The target was a phospholipid/glycerol acyltransferase domain-containing protein from Eubacteriales.

Target sequence: MKGRIVLYSLIRNIILITSCHILFHVKYENLEILDKYNKCLICPNHSRIFDPAFLYPKVENMYSVAKSELFKNKLIAKFLTYHNAFPIERNKTDIKGAKSILEQLENQEKIRLLIFPEGGIFKENYKYNKRKTKNGAVYLSAIANVPIIPVHITVRPKFFSTVTVTFGDAIFPDKAVLKNKKLLKENATKLINQIYDIN

Starting minibinder: MDDDYDDGYYSGQILDPSSSSDKDQVKWLLRKILKQNADDEDIAFWFEVMAKEMGNERAEELLERIRNGEISAKDAVRELLSEL

Computed backbone of the complex, before any changes:
């Protein structure tokens, strides 16, 4: 049972990744930053549902976060767990889910956690460049003592065009964000600006 | 596909005190611990975060008393919250 599910998931991921690399000419910049950090948050901009497919081939031991409602079905929960997804309650603080994420960041020798600071795909950001952002990646980085690696992915690429994935320099948020909400928001705004300004 | 989309799978909404009226982020966290009926193991975890990562000396003192069995985890939450 588990062997067949794992094999199916592997084949599907290969097909998804291959399809993206057939549909796009993918260019990677500053990948070597990943060699410096076994533990980090990977924080890209988000404009296409398939954006993670550009990262999975190059970011070893990448984990992600999915809304807890998806985990209510036991079979779906097994698939999400096999694909390195953590459940989290959306639109409110989830101290148990956050504890689980923090424990994995502490206990694993190598782990890179994919978090989109924007919290979704929003026309205000990818079309109108409003750079609206959430603050959770900065807060989590500060608690976990892991850096943020900002990443810029070509905004809404057209099929058969070049997609450039550029990794930026590591960011270590000031621990003071854990005591100061204004500073937390300022750091989150700086992060989203750094992501979009990489190019 | 020009639609706004909350994909739910890659949300960045993990821990964010910004929407709370509480000015003290330790107070915010303690209120969440009580509201979500966190168990003793979860309380001890978050007291360690408050002590170690947030630099809260009272959380450090209360965590030691929790570990020594001198105070229950829930009573420690109520005591620290009452001071804030």
């Amino acid at each position: 049972m588990k062997g067949r599910i794992v094999l199916y998931s592997l084949i599907r991921n290969i097909i998804l990744i291959t399809s993206c690399h057939i549909l796009f000419h993918v260019k990677y910049e500053n990948l070597e930053i990943l060699d410096k950090y076994n533990k980090c948050l990977i924080c890209p901009n988000h404009s296409r549902i398939f954006d993670p497919a550009f990262l999975y081939p190059k970011v070893e031991n990448m984990y992600s976060v999915a809304k807890s409602e998806l985990f209510k079905n036991k079979l779906i929960a097994k698939f999400l767990t096999y694909h390195n997804a953590f459940p989290i309650e959306r639109n409110k603080t989830d101290i148990k889910g956050a504890k689980s994420i923090l424990e994995q960041l502490e206990n694993q020798e190598k782990i890179r956690l994919l978090i989109f600071p924007e919290g979704g795909i929003f026309k205000e950001n990818y079309k109108y460049n409003k750079r609206k952002t959430k603050n959770g990646a900065v807060y989590l980085s500060a608690i976990a003592n892991v850096p943020i690696i900002p990443v810029h992915i070509t905004v809404r690429p057209k099929f058969f065009s070049t997609v450039t994935v550029t990794f930026g320099d590591a960011i270590f948020p000031d621990k003071a964000v854990l005591k100061n909400k204004k500073l937390l928001k300022e750091n989150a705004t700086k992060l989203i600006n750094q992501i979009y300004d990489i190019n | 596909m020009d639609d706004d989309y909350d994909d739910g799978y890659y949300s960045g909404q993990i821990l964010d005190p910004s929407s709370s009226s509480d000015k003290d982020q330790v107070k915010w966290l303690l209120r969440k611990i009580l509201k979500q009926n966190a168990d003793d193991e979860d309380i001890a975890f978050w007291f360690e975060v408050m002590a170690k990562e947030m630099g809260n000396e009272r959380a450090e003192e209360l965590l030691e008393r929790i570990r020594n069995g001198e105070i229950s985890a829930k009573d420690a939450v109520r005591e620290l919250l009452s001071e804030l």

All the structures and binding effects here were computed, not measured.

## Trial 1

We began with S20Q+S21Y. The backbone of the binder's Ser20 hydrogen-bonded to target Lys181, which Ser21 only grazed. Relative to the starting design, the pair was predicted to weaken the association greatly. No reliable pose emerged, so we could only guess that this loop lacked room for larger side chains.

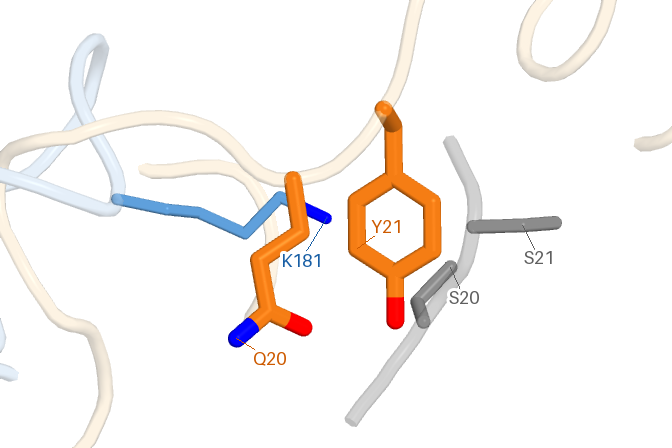
S20Q+S21Y overlaid on the earlier pose near Lys181, with old side chains gray, new ones orange and target residues blue. The close-ups each come from a single predicted structure, whose polar contacts are dashed; some don't hold up in repeat predictions, and the text doesn't count them.

## Trial 2

Next came D3N+D6N+Y9S. In the binder's opening loop, Asp3 brushed target Ile121 and Tyr126, Asp6 formed a salt bridge with target Arg90, and Tyr9 rested against target Ser64 and Leu80. After these swaps, predicted affinity fell sharply. The model could not place the binder with confidence. Losing a charge pair or an aromatic ring may have mattered.

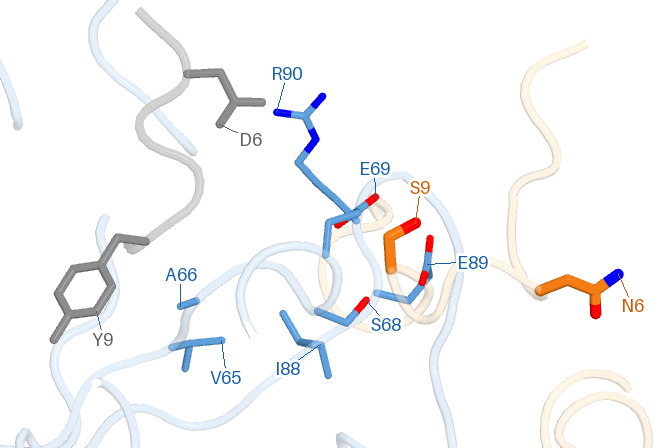
D6N and Y9S overlaid on the earlier pose, near target Val65, Ile88 and Arg90.

## Trial 3

In D4S+E53G, binder Asp4 had touched target Phe122 and hydrogen-bonded to the backbone of Lys123. Glu53, on the binder's second helix, had a hydrogen bond to target Asn145 and a salt bridge to Lys175. This variant was a weaker predicted binder than the best design so far. Ser4 kept the old contacts and added a hydrogen bond to target Glu124, while Gly53 lost both polar links, making it the likelier cause.

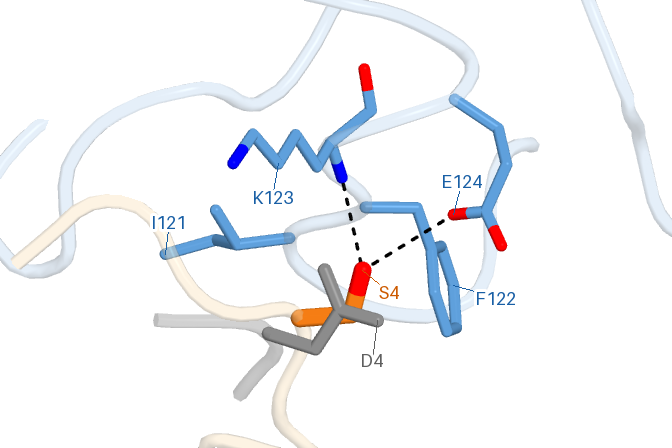
D4S beside target Phe122, Lys123 and Glu124.

## Trial 4

Y5V+W46Q replaced two binder aromatics. Tyr5 lay against target Ile49 and Ile121, pairing backbones with the latter. Trp46 nestled among target Ile95, Ala98, Lys99 and Leu102 and hydrogen-bonded to the Ile95 backbone. Our calculations indicated that the swaps strongly disfavored complex formation. There was no trustworthy pose to inspect, but glutamine seemed a poor substitute for a broad ring on that largely nonpolar patch.

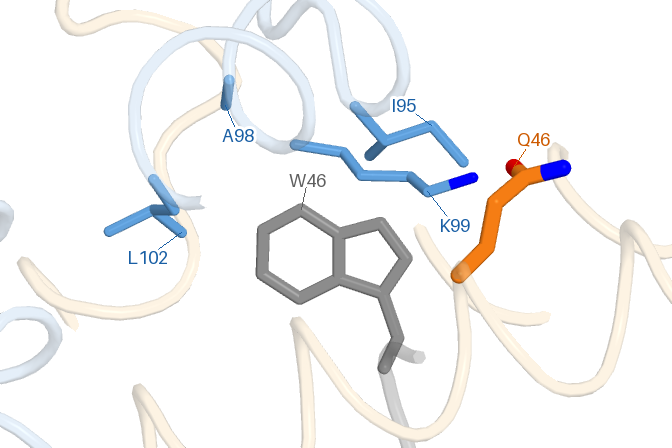
W46Q overlaid on the earlier pose, by target Ile95, Ala98, Lys99 and Leu102.

## Trial 5

Then came Q13S+Q25P. Binder Gln13 leaned on target Lys134. Gln25, in the binder's first helix, touched target Tyr139, Leu178 and Lys179 and hydrogen-bonded to Tyr139 and the Val177 backbone. The prediction was tighter binding, and this became the best design so far.

Ser13 still met Lys134, and Pro25 kept Leu178 and Lys179 while giving up both hydrogen bonds. The contacts did not explain the gain. Proline may have steadied the start of the helix, but neither swap was tested alone.

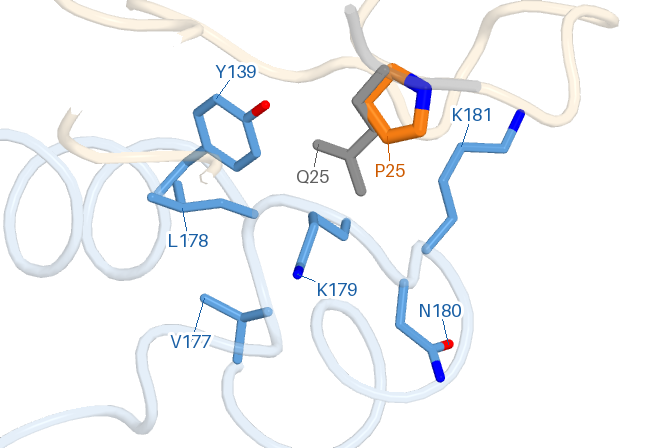
Q25P near target Tyr139, Val177, Leu178 and Lys179.

## Trial 6

Now consider D3T+I14V. Binder Asp3 had no lasting contact, while Ile14 sat against target Ile88, Ala98 and Ile101. In the model, the pair made binding much worse. Thr3 also stayed clear of the target, and Val14, one carbon shorter, no longer reached Ile101. The binder's second helix lost contacts with target Ile143 and Asn145 too. An underfilled hydrophobic pocket was a plausible cause.

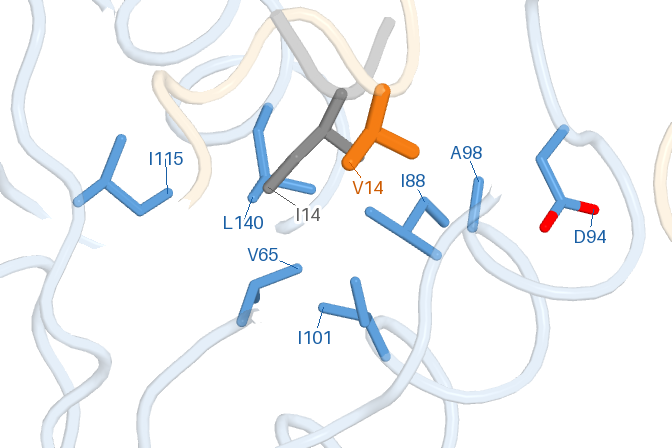
I14V among target Ile88, Ala98 and Ile101.

## Trial 7

With D4G+Q36M+E41Y, we returned to binder Asp4 and its hold on target Phe122 and Lys123. Binder Gln36 hydrogen-bonded to the backbone of target Thr93 and Ile95, and binder Glu41 paired with target Lys99, close to the like-charged Glu103. Relative to the best design so far, the predicted association weakened greatly.

Gly4 hardly reached the target, Met36 kept only packing on Ile95, and Tyr41 touched Lys99 without a salt bridge. Each swap removed a polar link, and the losses may have added up.

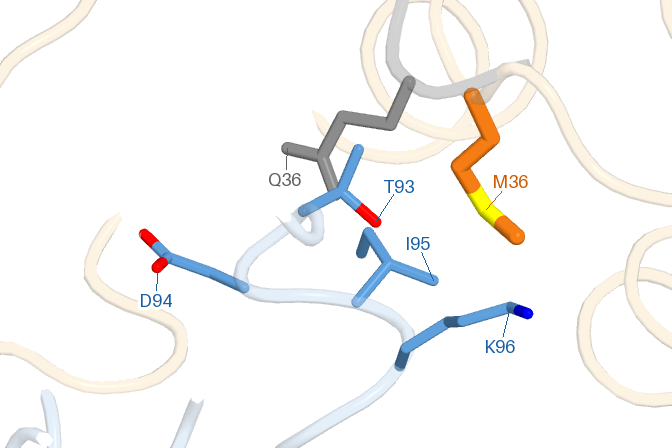
Q36M beside target Thr93 and Ile95.

## Trial 8

I14T+P17V+L29Y revisited binder Ile14 in its hydrophobic pocket. Binder Pro17 lay on target Tyr139, Lys181 and Leu184, and binder Leu29 skimmed target Ile95. After the swaps, we saw a large loss in computed affinity. Thr14 traded the pocket for target Asp94, Val17 only brushed Lys181, and Tyr29 found no steady partner. As with valine, position 14 seemed to miss isoleucine's nonpolar bulk, though lost proline packing could also have contributed.

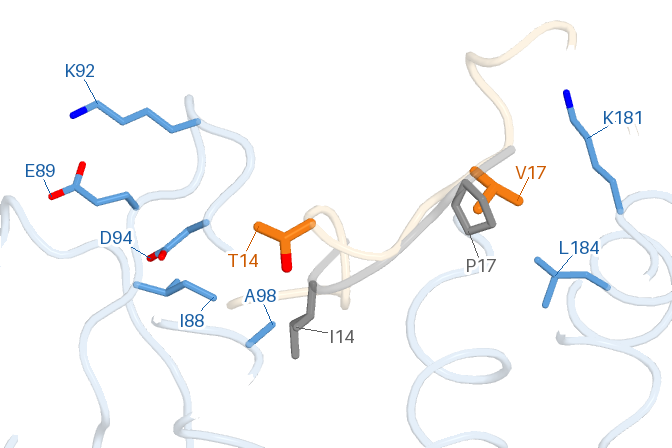
I14T and P17V near target Ile88, Asp94, Ala98, Lys181 and Leu184.

## Trial 9

For M1N+D7N, binder Met1 had no steady partner, while Asp7 hydrogen-bonded to target His46 and touched Ile49. The variant came out as a roughly equivalent predicted binder and was not carried forward. Asn1 remained free, and Asn7 kept Ile49 but let go of His46, suggesting that this hydrogen bond contributed little.

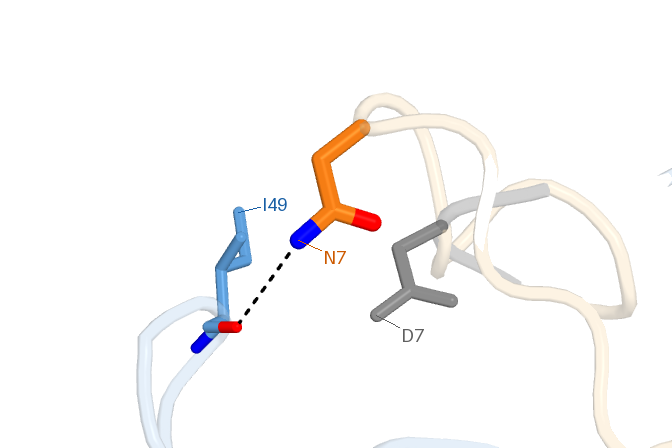
D7N beside target Ile49, with the earlier binder overlaid on the new pose.

## Trial 10

Next was Y5Q+S11T+K32R. In the best design so far, binder Tyr5 only grazed target Gly120 and Ile121, and binder Ser11 grazed target Arg90, Ile115 and Phe116. Binder Lys32 rested on target Thr93. Our calculations had these swaps heavily disfavoring the complex.

The local contacts gave little explanation: Gln5 gained packing and a backbone bond with target Ile121, Thr11 still touched lightly, and Arg32 kept Thr93. Farther away, the binder's second helix lost target Ile143 and Asn145, perhaps because a branched residue at 11 disturbed the fit.

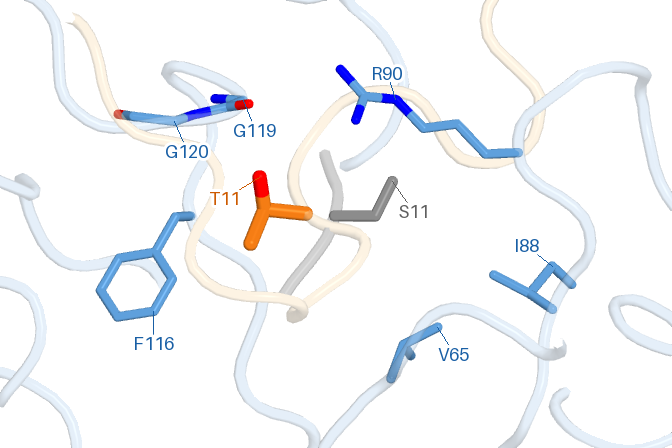
S11T near target Arg90, Phe116 and Gly119.

## Trial 11

D16N+E53Q turned two binder acids into amides. Asp16 hydrogen-bonded to both the backbone and side chain of target Asn135, and Glu53 held target Asn145 and Lys175. Binding was predicted to be far looser. Asn16 kept only the backbone bond and leaned on target Lys134. Gln53 exchanged both partners for the backbone of target Ile143. Together with the glycine result, this hinted that position 53 benefited from a negative charge.

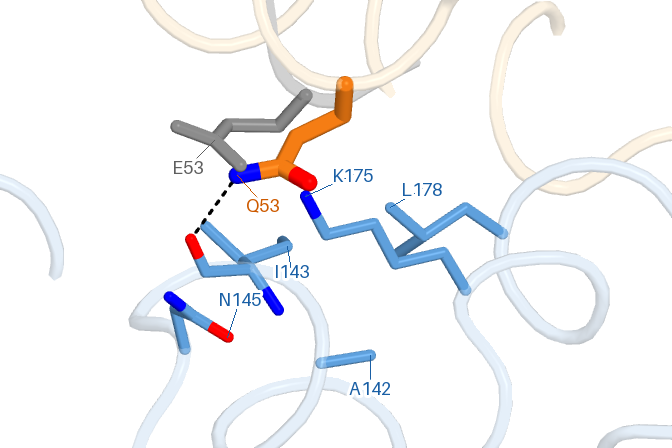
E53Q near target Ile143, Asn145 and Lys175.

## Trial 12

Take D16E+S18V next. Binder Asp16 and Ser18 both hydrogen-bonded to target Asn135, and Ser18 also touched target Lys185. The pair worsened modelled binding considerably. Glu16 kept its bonds and added one to the backbone of target Gly136, but Val18 had no hydroxyl to offer Asn135. The binder's second helix also lost target Ile143, Asn145 and Leu178. Both variants at position 16 had broken Ser18's bond, so this turn may have depended on short polar residues working together.

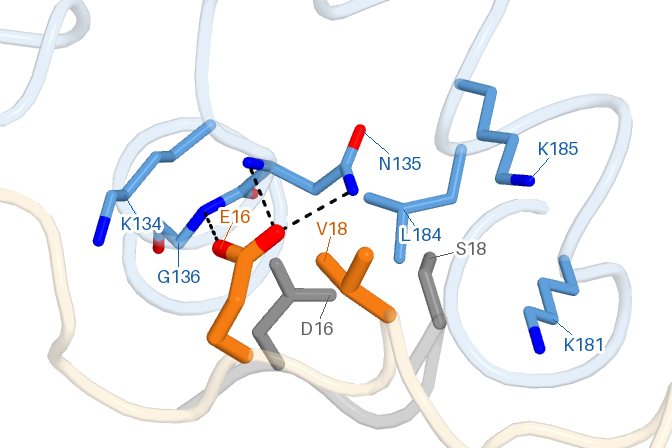
D16E+S18V around target Lys134, Asn135, Gly136 and Lys185.

## Trial 13

S11G+G12A+S19D changed the same long binder loop. Ser11 lightly touched target Arg90, Ile115 and Phe116, Gly12 made backbone bonds with target Phe116 and Gly136, and Ser19 had no regular partner. Relative to the best design so far, the swaps strengthened the predicted association, and all were carried forward.

Gly11 made only faint contact. Ala12 kept the Gly136 bond and set its methyl against target Pro117 and Lys134, while Asp19 hydrogen-bonded to the backbone and side chain of target Thr93. Binder Tyr10 and Ser13 newly engaged target Asn91, although binder Asp6 lost its salt bridge to Arg90. The loop appeared to settle more snugly, but no single swap could take the credit.

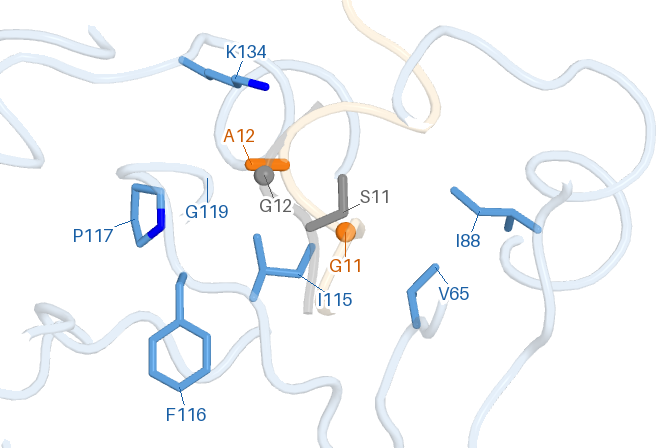
S11G and G12A near target Val65, Ile115, Pro117 and Lys134.

## Trial 14

Then we had A12I+S13K+D19E. Binder Ala12 sat against target Pro117 and Lys134, and Asp19 held target Thr93. Binder Ser13 hydrogen-bonded to target Asn91, Lys134 and the Thr93 backbone. After these swaps, expected affinity dropped steeply. Ile12 moved to target Val65 and Ile115 and lost the backbone bond to Gly136, Lys13 made only glancing contacts, and Glu19 made none that lasted. Longer side chains probably spoiled the loop's close fit.

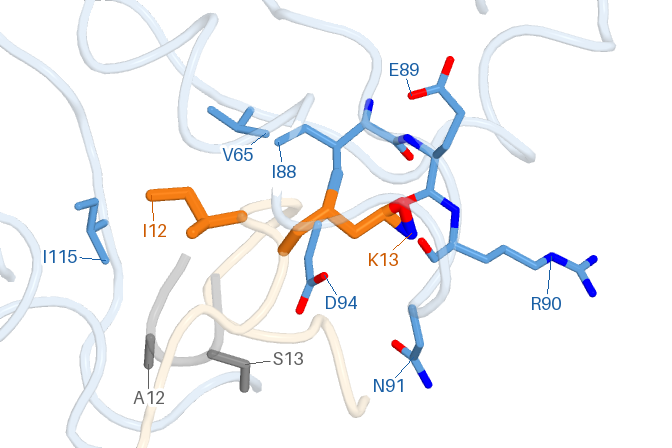
A12I and S13K near target Val65, Asn91 and Ile115, with the earlier binder overlaid on the new pose.

## Trial 15

In D2H+G11A+S13K, binder Asp2 had touched target Lys123 and bonded through its backbone to Tyr126. Binder Gly11 skimmed target Val65 and Ile115, and Ser13 had its hydrogen bonds to target Asn91, Thr93 and Lys134. Set against the best design so far, this was a weaker predicted binder.

The pose shifted. His2 came away, Ala11 pressed on Ile115, and Lys13 merely lay against Lys134. Lysine had again erased serine's hydrogen bonds, a likely contributor.

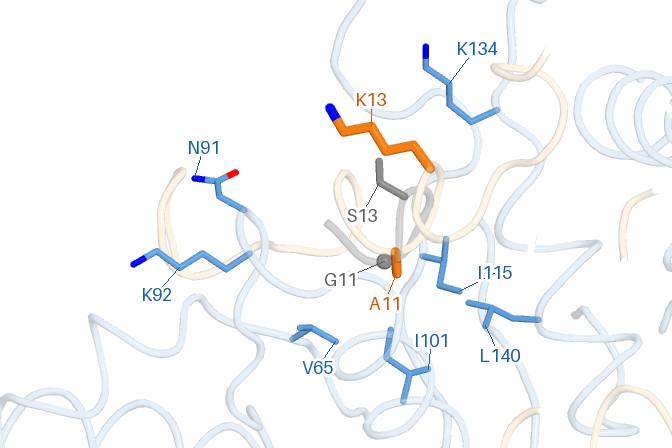
G11A and S13K near target Asn91, Ile115 and Lys134.

## What the target wanted

The overall best came from trial 13 and carried S11G+G12A+S13+Q25P+S19D substitutions at positions 11, 12, 13, 25 and 19, with Q13S and Q25P inherited from trial 5. It was predicted to bind far better than the starting design, with a confidently modelled interface.

Final sequence: MDDDYDDGYYGASILDPSDSSDKDPVKWLLRKILKQNADDEDIAFWFEVMAKEMGNERAEELLERIRNGEISAKDAVRELLSEL

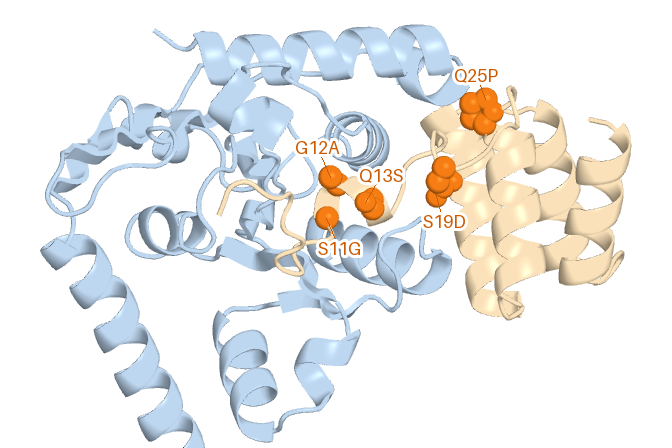
The final complex, with the target pale blue, the binder pale orange and the changed side chains as orange spheres.

Most swaps came in groups, so the lessons for single positions remained inferences. The predictions favored a close-fitting binder loop, with small residues at 11 to 13, isoleucine at 14 against target Ile88, Ala98 and Ile101, and proline at 17 on target Tyr139 and Leu184. Short polar side chains suited its edges: binder Asp16 and Ser18 at target Asn135, and binder Asp19 at target Thr93.

On the binder's helices, the predictions favored Pro25 against target Leu178 and Lys179, Gln36 bonding to the target backbone at Thr93 and Ile95, Trp46 over target Ile95 and Leu102, and an acid at 53 facing target Lys175. They argued against lengthening side chains at 11 to 13 and 19 to 21, shrinking Ile14, removing the aromatics at 5, 9 and 46, or neutralizing Glu53.